# Reading a minibinder interface on a phage head-tail joining protein

A tryptophan on a beta strand is the most distinctive residue of this site on the phage head-tail joining protein from Alphaproteobacteria. Around it lie other strand residues and several loops.

Target sequence: MQPNLTRPLTLEAPTETADGAGGLAQGWTALGQLWAEMRPRAGSETSGQEAALSRARWTIITRAAPFGAPSRPAPGQRFRDGARLFDILTVAEADPQARYLTISAEEERIR

Starting minibinder, 64 residues: SLERYSPEDRANFPPLRRIVAEGMDSDGFIPLARLERIRRRARARGMARAYEAFRDYAGEVFVQ

Every structure and binding outcome here is a computed prediction, and none comes from an experiment. Each variant makes substitutions in the binder and is compared with the working design, meaning the best one so far.

## 1. Positions 55 and 63

Q: What happens with Arg55 to Leu in helix 3 and Val63 to Tyr in the binder's tail?

A: The variant is expected to be a stronger binder, and it becomes the working design. Leu55 gives up arginine's contact with target Pro8 and hydrogen bond to target Gln33, but packs against target Trp35 while keeping a backbone hydrogen bond to it. Tyr63 touches target Leu5, Trp35 and Arg63 as valine does, without the backbone bond to that arginine. More nonpolar cover for the tryptophan may help, though neither substitution can take sole credit.

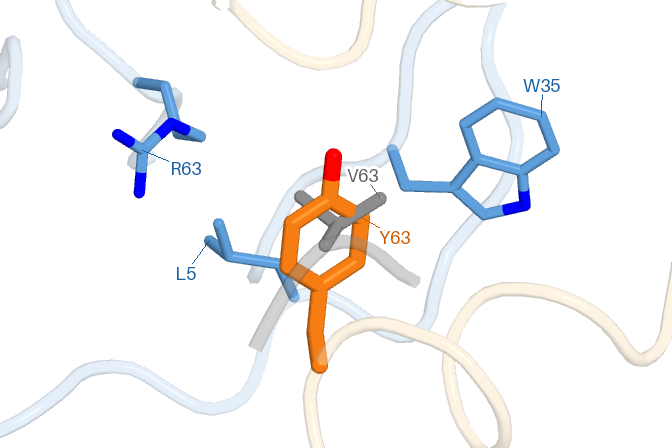
Val63 to Tyr, with the old side chain gray, the new one orange, and target Leu5, Trp35 and Arg63 blue. Each close-up shows one of several predicted models, with close polar atoms joined by dashes; some don't hold up in repeat predictions, and the text doesn't count them.

## 2. Positions 30 and 32

Q: How about Ile30 to Leu in a loop, with Leu32 to Gln in helix 2?

A: A stronger binder is expected, and both substitutions carry forward. The two positions keep their backbone-to-backbone hydrogen bonds with target Gln33 and Leu31, respectively. Leu30 loses contact with target Trp35, while Gln32 rests against target Leu31 as well as Ala30. Glutamine's methylene groups can pack despite its polar tip, which may suit this strand.

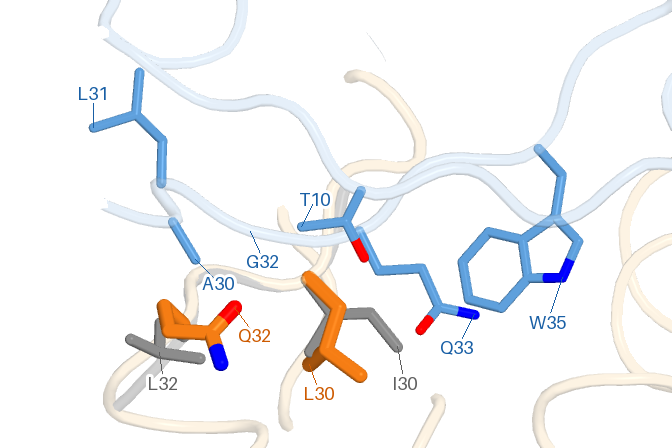
Ile30 to Leu and Leu32 to Gln beside target Ala30, Leu31, Gln33 and Trp35.

## 3. Positions 30 and 56

Q: What follows from Leu30 to Arg in the loop and Asp56 to Asn in helix 3?

A: This is expected to be a far weaker binder. In the working design, Leu30 pairs its backbone with target Gln33, and Asp56 only grazes target Thr6 and Pro8. The variant cannot be placed reliably on the target, so it offers no contacts to interpret. A charged side chain at the backbone pairing is one possible cause.

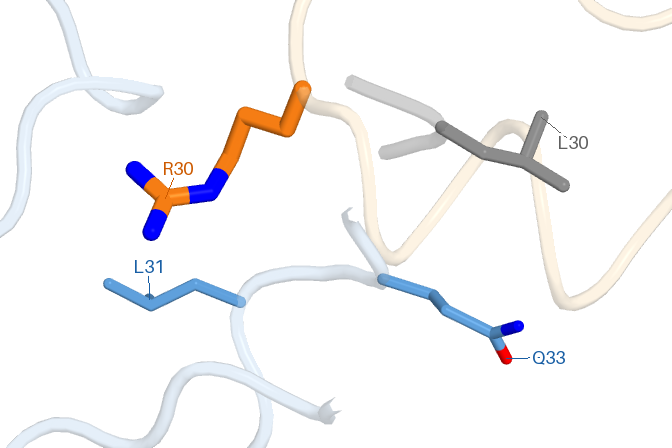
Leu30 to Arg, overlaid on the working design's pose, near target Leu31 and Gln33.

## 4. Positions 34 and 63

Q: Where do Arg34 to Lys in helix 2 and Tyr63 to Val lead?

A: They give what is expected to be a weaker binder. Neither residue at binder position 34 holds a lasting contact. Tyr63 packs against target Leu5, Trp35 and Arg63, whereas valine here merely brushes target Gln2 and Arg63. Looser packing of the tail seems the likelier cause.

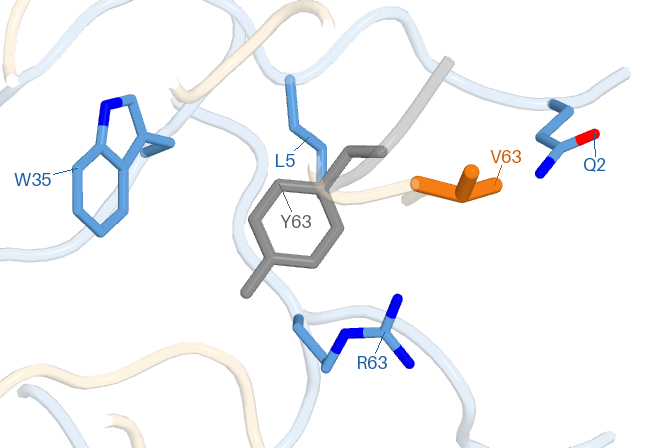
Tyr63 to Val among target Gln2, Leu5, Trp35 and Arg63.

## 5. Positions 29 and 56

Q: What do Phe29 to Ser in the loop and Asp56 to Met in helix 3 do?

A: A much weaker binder is expected, with no dependable bound arrangement. Phe29 normally spreads across target Leu11, Leu31, Gly32, Gln33, Leu34 and Ser71, a patch that small, polar serine could hardly cover. Since Asp56 scarcely reaches the target, suspicion falls mainly on the missing ring.

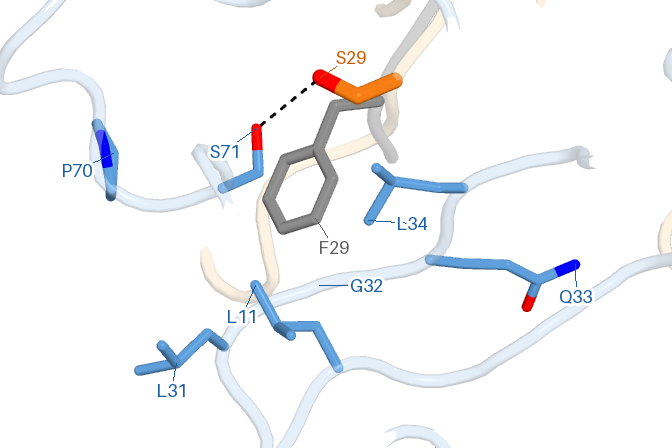
Phe29 to Ser with target Leu11, Leu31, Leu34 and Ser71.

## 6. Positions 59 and 63

Q: How does Gly59 to Ser in helix 3 fare alongside Tyr63 to Glu?

A: The result is expected to be a far weaker binder. Glu63 only skims target Asn4, Leu5 and Thr6, abandoning tyrosine's packing. Ser59 presses on target Thr6, which glycine hardly touches, while binder Ala58 loses target Trp35 and binder Glu60 loses Thr6. Both a charge facing nonpolar surface and a displaced helix could contribute.

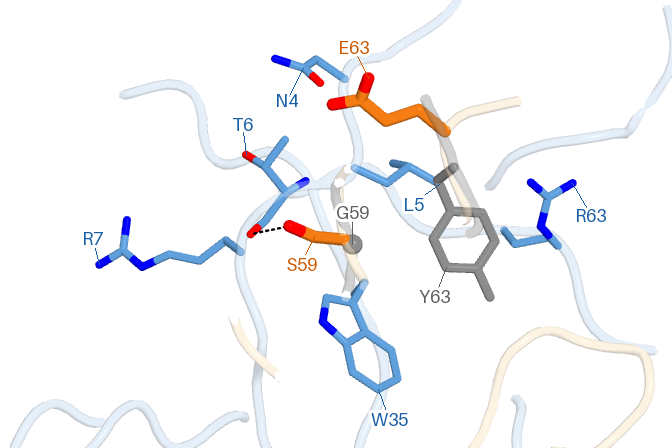
Gly59 to Ser and Tyr63 to Glu near target Leu5, Thr6, Trp35 and Arg63.

## 7. Positions 37 and 47

Q: What comes of Arg37 to Glu in helix 2 and Met47 to Gln in helix 3?

A: Predicted binding is about the same, and the working design stays. Neither position has a persistent target contact before or after, which probably explains why even a charge reversal makes so little difference.

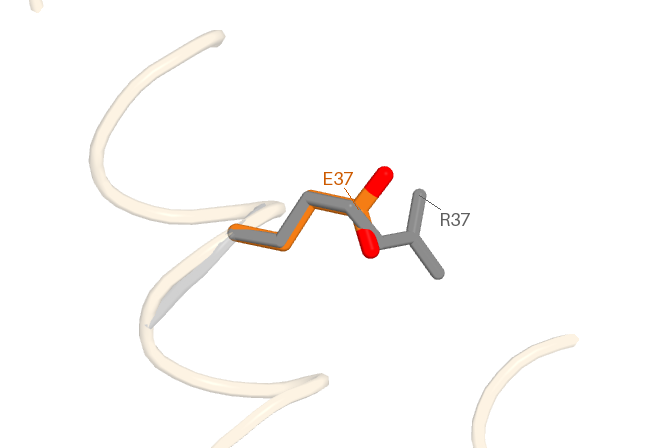
Arg37 to Glu, with no target residue close enough to draw.

## 8. Positions 28 and 63

Q: And Gly28 to Leu in the loop, paired with Tyr63 to Phe?

A: This variant is expected to be a weaker binder. Leu28, like glycine, makes only glancing contact. Phe63 keeps target Leu5 and Trp35 but loses target Arg63, and binder Leu55 stops packing against the tryptophan. Tyrosine's hydroxyl may help the ring sit beside the arginine, although replacing a flexible loop glycine could also carry a cost.

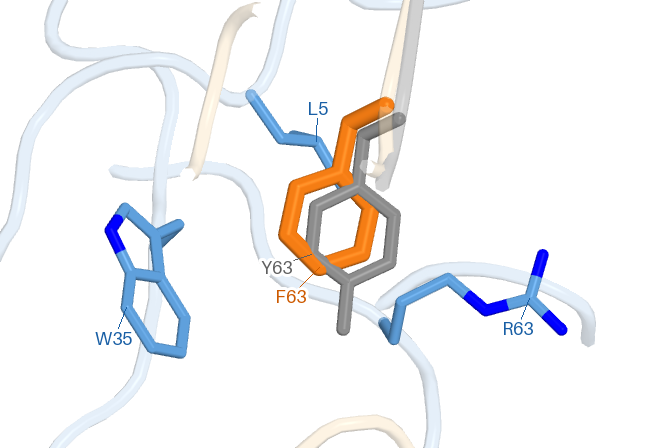
Tyr63 to Phe beside target Leu5, Trp35 and Arg63.

## 9. Positions 25 and 29

Q: What is the effect of two loop substitutions, Asp25 to Asn and Phe29 to Thr?

A: The expectation is a far weaker binder. Asn25 loses only a faint touch on target Ser71. Thr29 hydrogen-bonds to that serine and still meets target Leu34, but lets go of target Leu11, Leu31, Gly32 and Gln33. A new hydrogen bond apparently cannot repay the loss of so much packing.

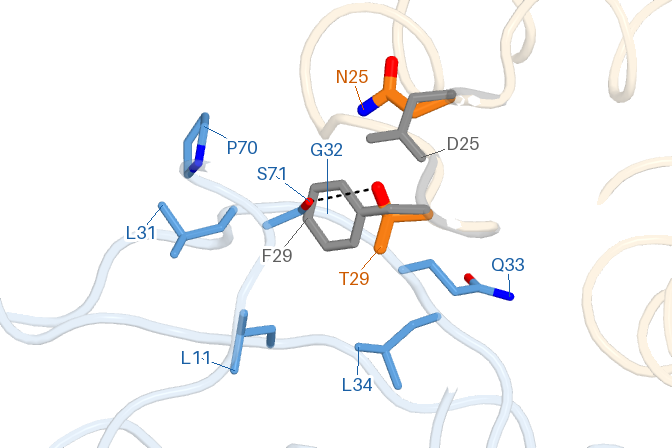
Asp25 to Asn and Phe29 to Thr with target Leu11, Leu31, Leu34 and Ser71.

## 10. Positions 30 and 63

Q: How do Leu30 to Phe and Tyr63 to Ile compare with the working design?

A: Together they are expected to make a weaker binder. Phe30 keeps the backbone pairing and adds packing against target Gln33 and Trp35. Ile63 holds target Leu5 and Trp35 but misses Arg63. Elsewhere, binder Asp27 and Glu60 come away from target Ala65 and Thr6, respectively. These scattered losses may outweigh the local gain.

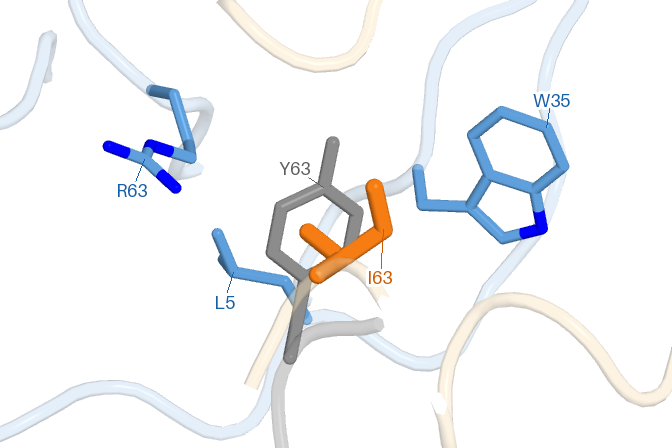
Tyr63 to Ile next to target Leu5, Trp35 and Arg63.

## 11. Positions 56 and 63

Q: What about Asp56 to His in helix 3, with Tyr63 to Ala?

A: A far weaker binder is predicted. His56 settles against target Pro8, but Ala63 only grazes target Asn4, Leu5 and Thr6, and binder Gln64 loses a hydrogen bond to that asparagine. A methyl group is probably too small to span target Leu5, Trp35 and Arg63 as tyrosine does.

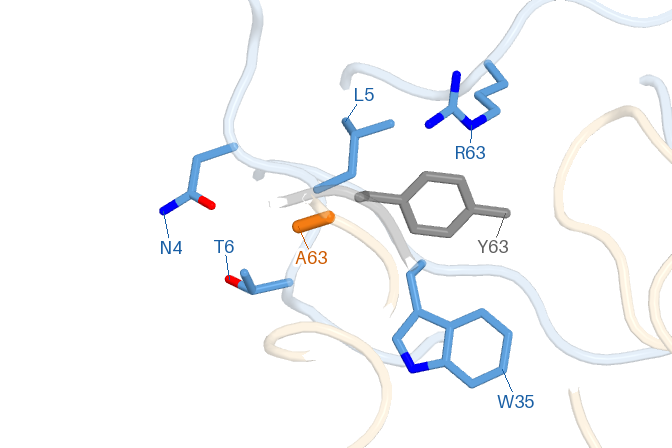
Tyr63 to Ala among target Asn4, Leu5, Thr6, Trp35 and Arg63.

## 12. Positions 24 and 29

Q: What happens with Met24 to Ile and Phe29 to Met, both loop positions?

A: The variant is expected to be a comparable binder and is not adopted. Ile24 takes over methionine's contact with target Trp35. Met29 keeps target Leu31, Gly32, Leu34 and Ser71, though not Leu11 or Gln33, and the hydrogen bond to target Ser71 passes from binder Asp27 to Asp25. A long nonpolar chain seems able to do much of the ring's job, at least alongside Ile24.

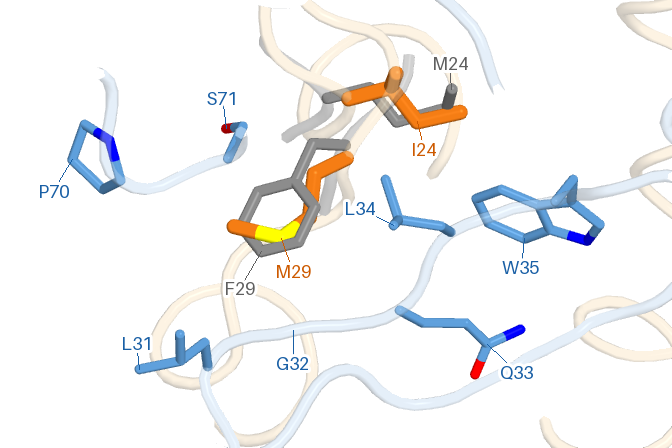
Met24 to Ile and Phe29 to Met near target Leu31, Leu34, Trp35 and Ser71.

## 13. Positions 28 and 63

Q: How does the design respond to Gly28 to Lys and Tyr63 to Arg?

A: It is expected to become a weaker binder. Lys28 reaches target Arg63, and binder Gln64 trades its hydrogen bond with target Asn4 for bonds to target Gln2 and Arg63. The binder's new arginine, however, makes only light contacts and leaves target Trp35 altogether. Lost nonpolar packing is a plausible reason.

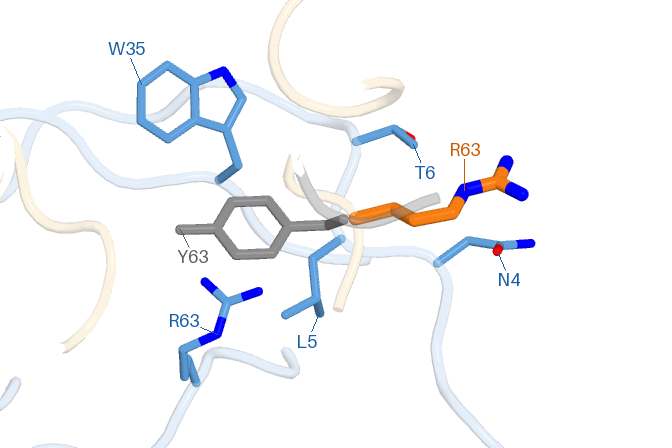
Tyr63 to Arg with target Asn4, Leu5, Trp35 and Arg63.

## 14. Positions 35 and 59

Q: What do Leu35 to Ile in helix 2 and Gly59 to Ala in helix 3 bring?

A: This is expected to be a much weaker binder. Ile35 keeps target Gln33 and adds Gly32. Ala59 meets target Thr6, but binder Glu60 loses that threonine, and target Trp35 loses both its packing with binder Ala58 and its backbone bond with binder Leu55. The resemblance to variant 6 suggests that even a small side chain at position 59 props the helix away.

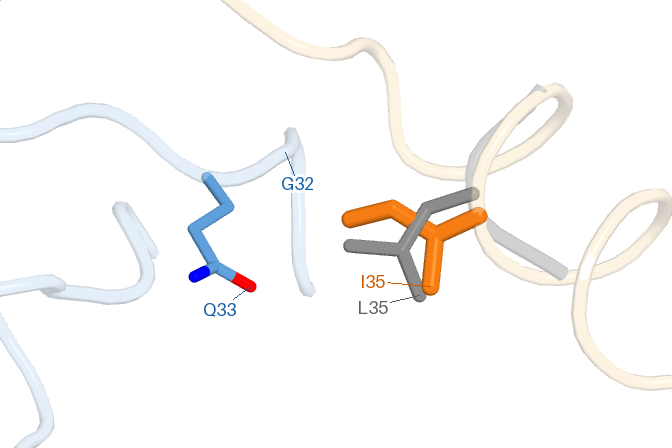
Leu35 to Ile beside target Gly32 and Gln33.

## 15. Positions 29 and 35

Q: Where do Phe29 to Glu in the loop and Leu35 to Ser in helix 2 leave the design?

A: It is expected to be a far weaker binder, and its position on the target is uncertain. The substitutions remove the ring that covers target Leu11, Leu31 and Leu34, along with the leucine resting on target Gln33. Burying a carboxylate among leucines should be costly, though the two effects cannot be separated.

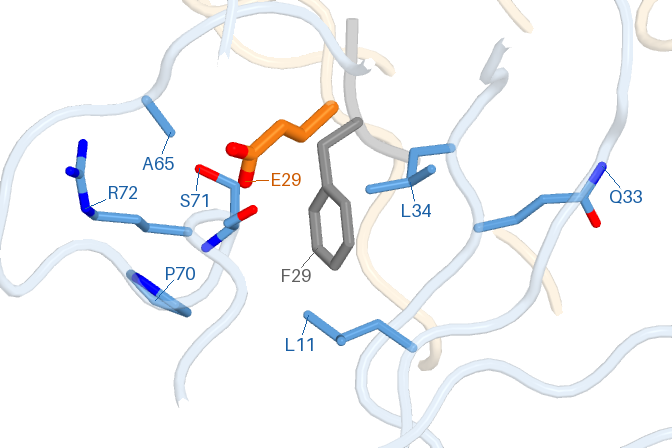
Phe29 to Glu, overlaid on the working design's pose, near target Leu11, Gln33, Leu34 and Ser71.

## 16. Positions 62 and 63

Q: What results from Phe62 to Leu in helix 3 together with Tyr63 to Val?

A: The variant is expected to be a stronger binder, and it becomes the working design. Leu62 lightly touches target Arg63, where phenylalanine has no lasting contact. Val63 retains tyrosine's packing against target Leu5, Trp35 and Arg63. Binder Leu30 also gains the tryptophan, although binder Gln64 loses its bond to target Asn4. The same valine packs poorly in variant 4, so Leu62 may help seat the tail, but it is never tested alone.

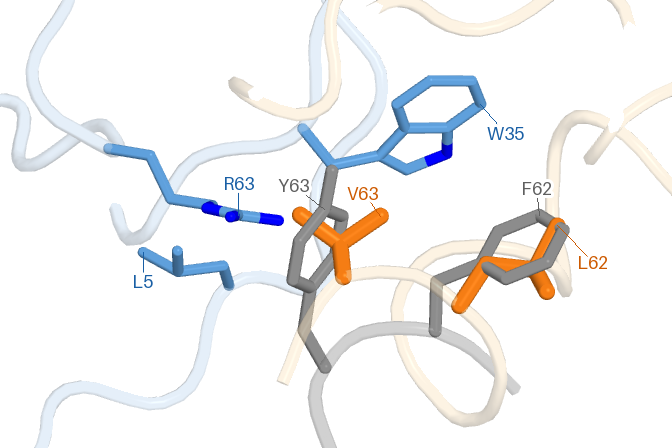
Phe62 to Leu and Tyr63 to Val beside target Leu5, Trp35 and Arg63.

## 17. Positions 30 and 56

Q: How do Leu30 to Ile and Asp56 to His play out?

A: A weaker binder is expected. Ile30 keeps leucine's contacts with target Gln33 and Trp35, His56 gains packing against target Pro8, and binder Val63 adds a backbone bond to target Arg63. Binder Leu55 does stop packing against the tryptophan, but the contacts do not clearly explain the decline.

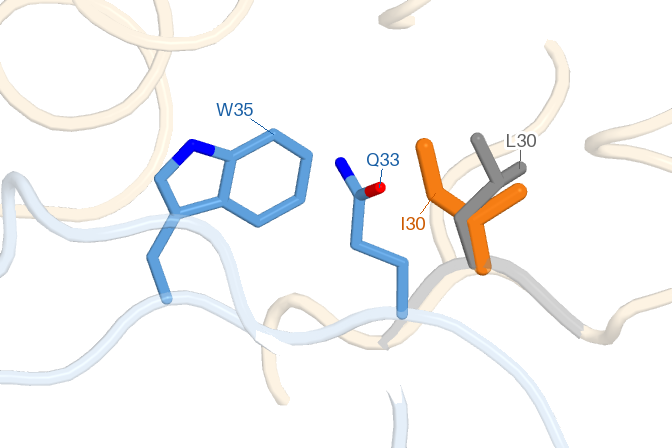
Leu30 to Ile next to target Gln33 and Trp35.

## 18. Positions 27 and 59

Q: What about Asp27 to Glu in the loop and Gly59 to Tyr in helix 3?

A: The prediction is a far weaker binder, with no trustworthy placement. In the working design, Asp27 touches target Ala65 and hydrogen-bonds to target Ser71, while Gly59 lies near target Leu5, Thr6 and Trp35. Crowding by tyrosine would fit the serine and alanine variants at position 59, although the longer acid may contribute.

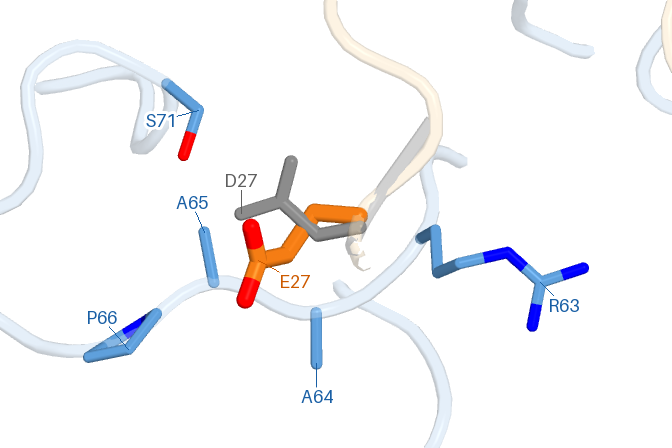
Asp27 to Glu near target Arg63, Ala65, Pro66 and Ser71.

## 19. Positions 25 and 64

Q: What follows from Asp25 to Phe in the loop and Gln64 to Ser at the binder's C-terminus?

A: The variant is expected to be about as strong a binder, so the working design stands. Phe25 lies against target Pro70 and Ser71, where aspartate has no stable contact. Ser64 replaces a faint touch on target Asn4 with a hydrogen bond to the backbone of target Leu5. These additions may be too peripheral to matter.

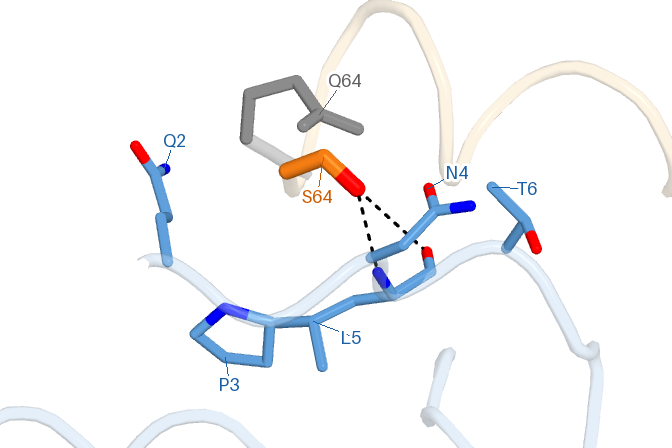
Gln64 to Ser alongside target Gln2, Pro3, Asn4, Leu5 and Thr6.

## What the target wants

The best design overall is variant 16, which has a confidently modelled interface and is expected to be a far stronger binder than the start. It carries Ile30 to Leu, Leu32 to Gln, Arg55 to Leu and Phe62 to Leu, with position 63 back at valine.

Final sequence: SLERYSPEDRANFPPLRRIVAEGMDSDGFLPQARLERIRRRARARGMARAYEAFLDYAGEVLVQ

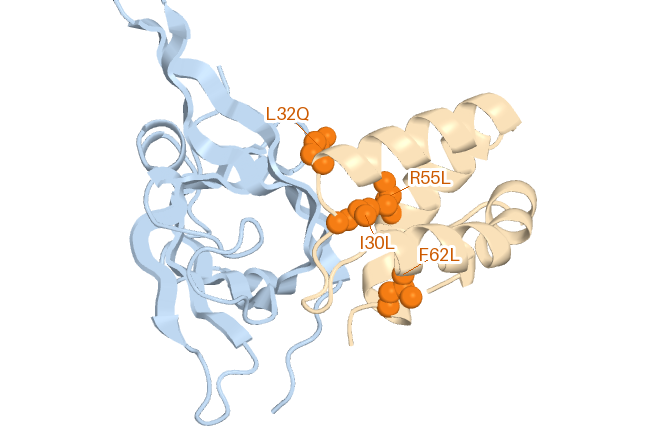
The whole final complex, with the target pale blue, the binder pale orange, and side chains that differ from the start as orange spheres.

The predictions favor a nonpolar collar around target Trp35, supplied here by binder Met24, Leu30, Leu55, Ala58 and Val63. They also favor a large nonpolar residue at binder position 29, phenylalanine or perhaps methionine, over the target's leucine patch. Binder Leu30 and Gln32 pair their backbones with target Gln33 and Leu31, and binder Asp27 hydrogen-bonds to target Ser71.

Binder position 63 does best when it reaches target Leu5, Trp35 and Arg63 together, as tyrosine does beside Phe62 and valine does beside Leu62. Position 59 appears to need glycine, probably so that helix 3 can lie close.

Because the substitutions come in pairs, the cautions rest on recurring patterns. The predictions disfavor small polar or acidic residues at position 29, charged residues or alanine at position 63, and added bulk at position 59. They favor preserving the central packing over adding contacts at its rim.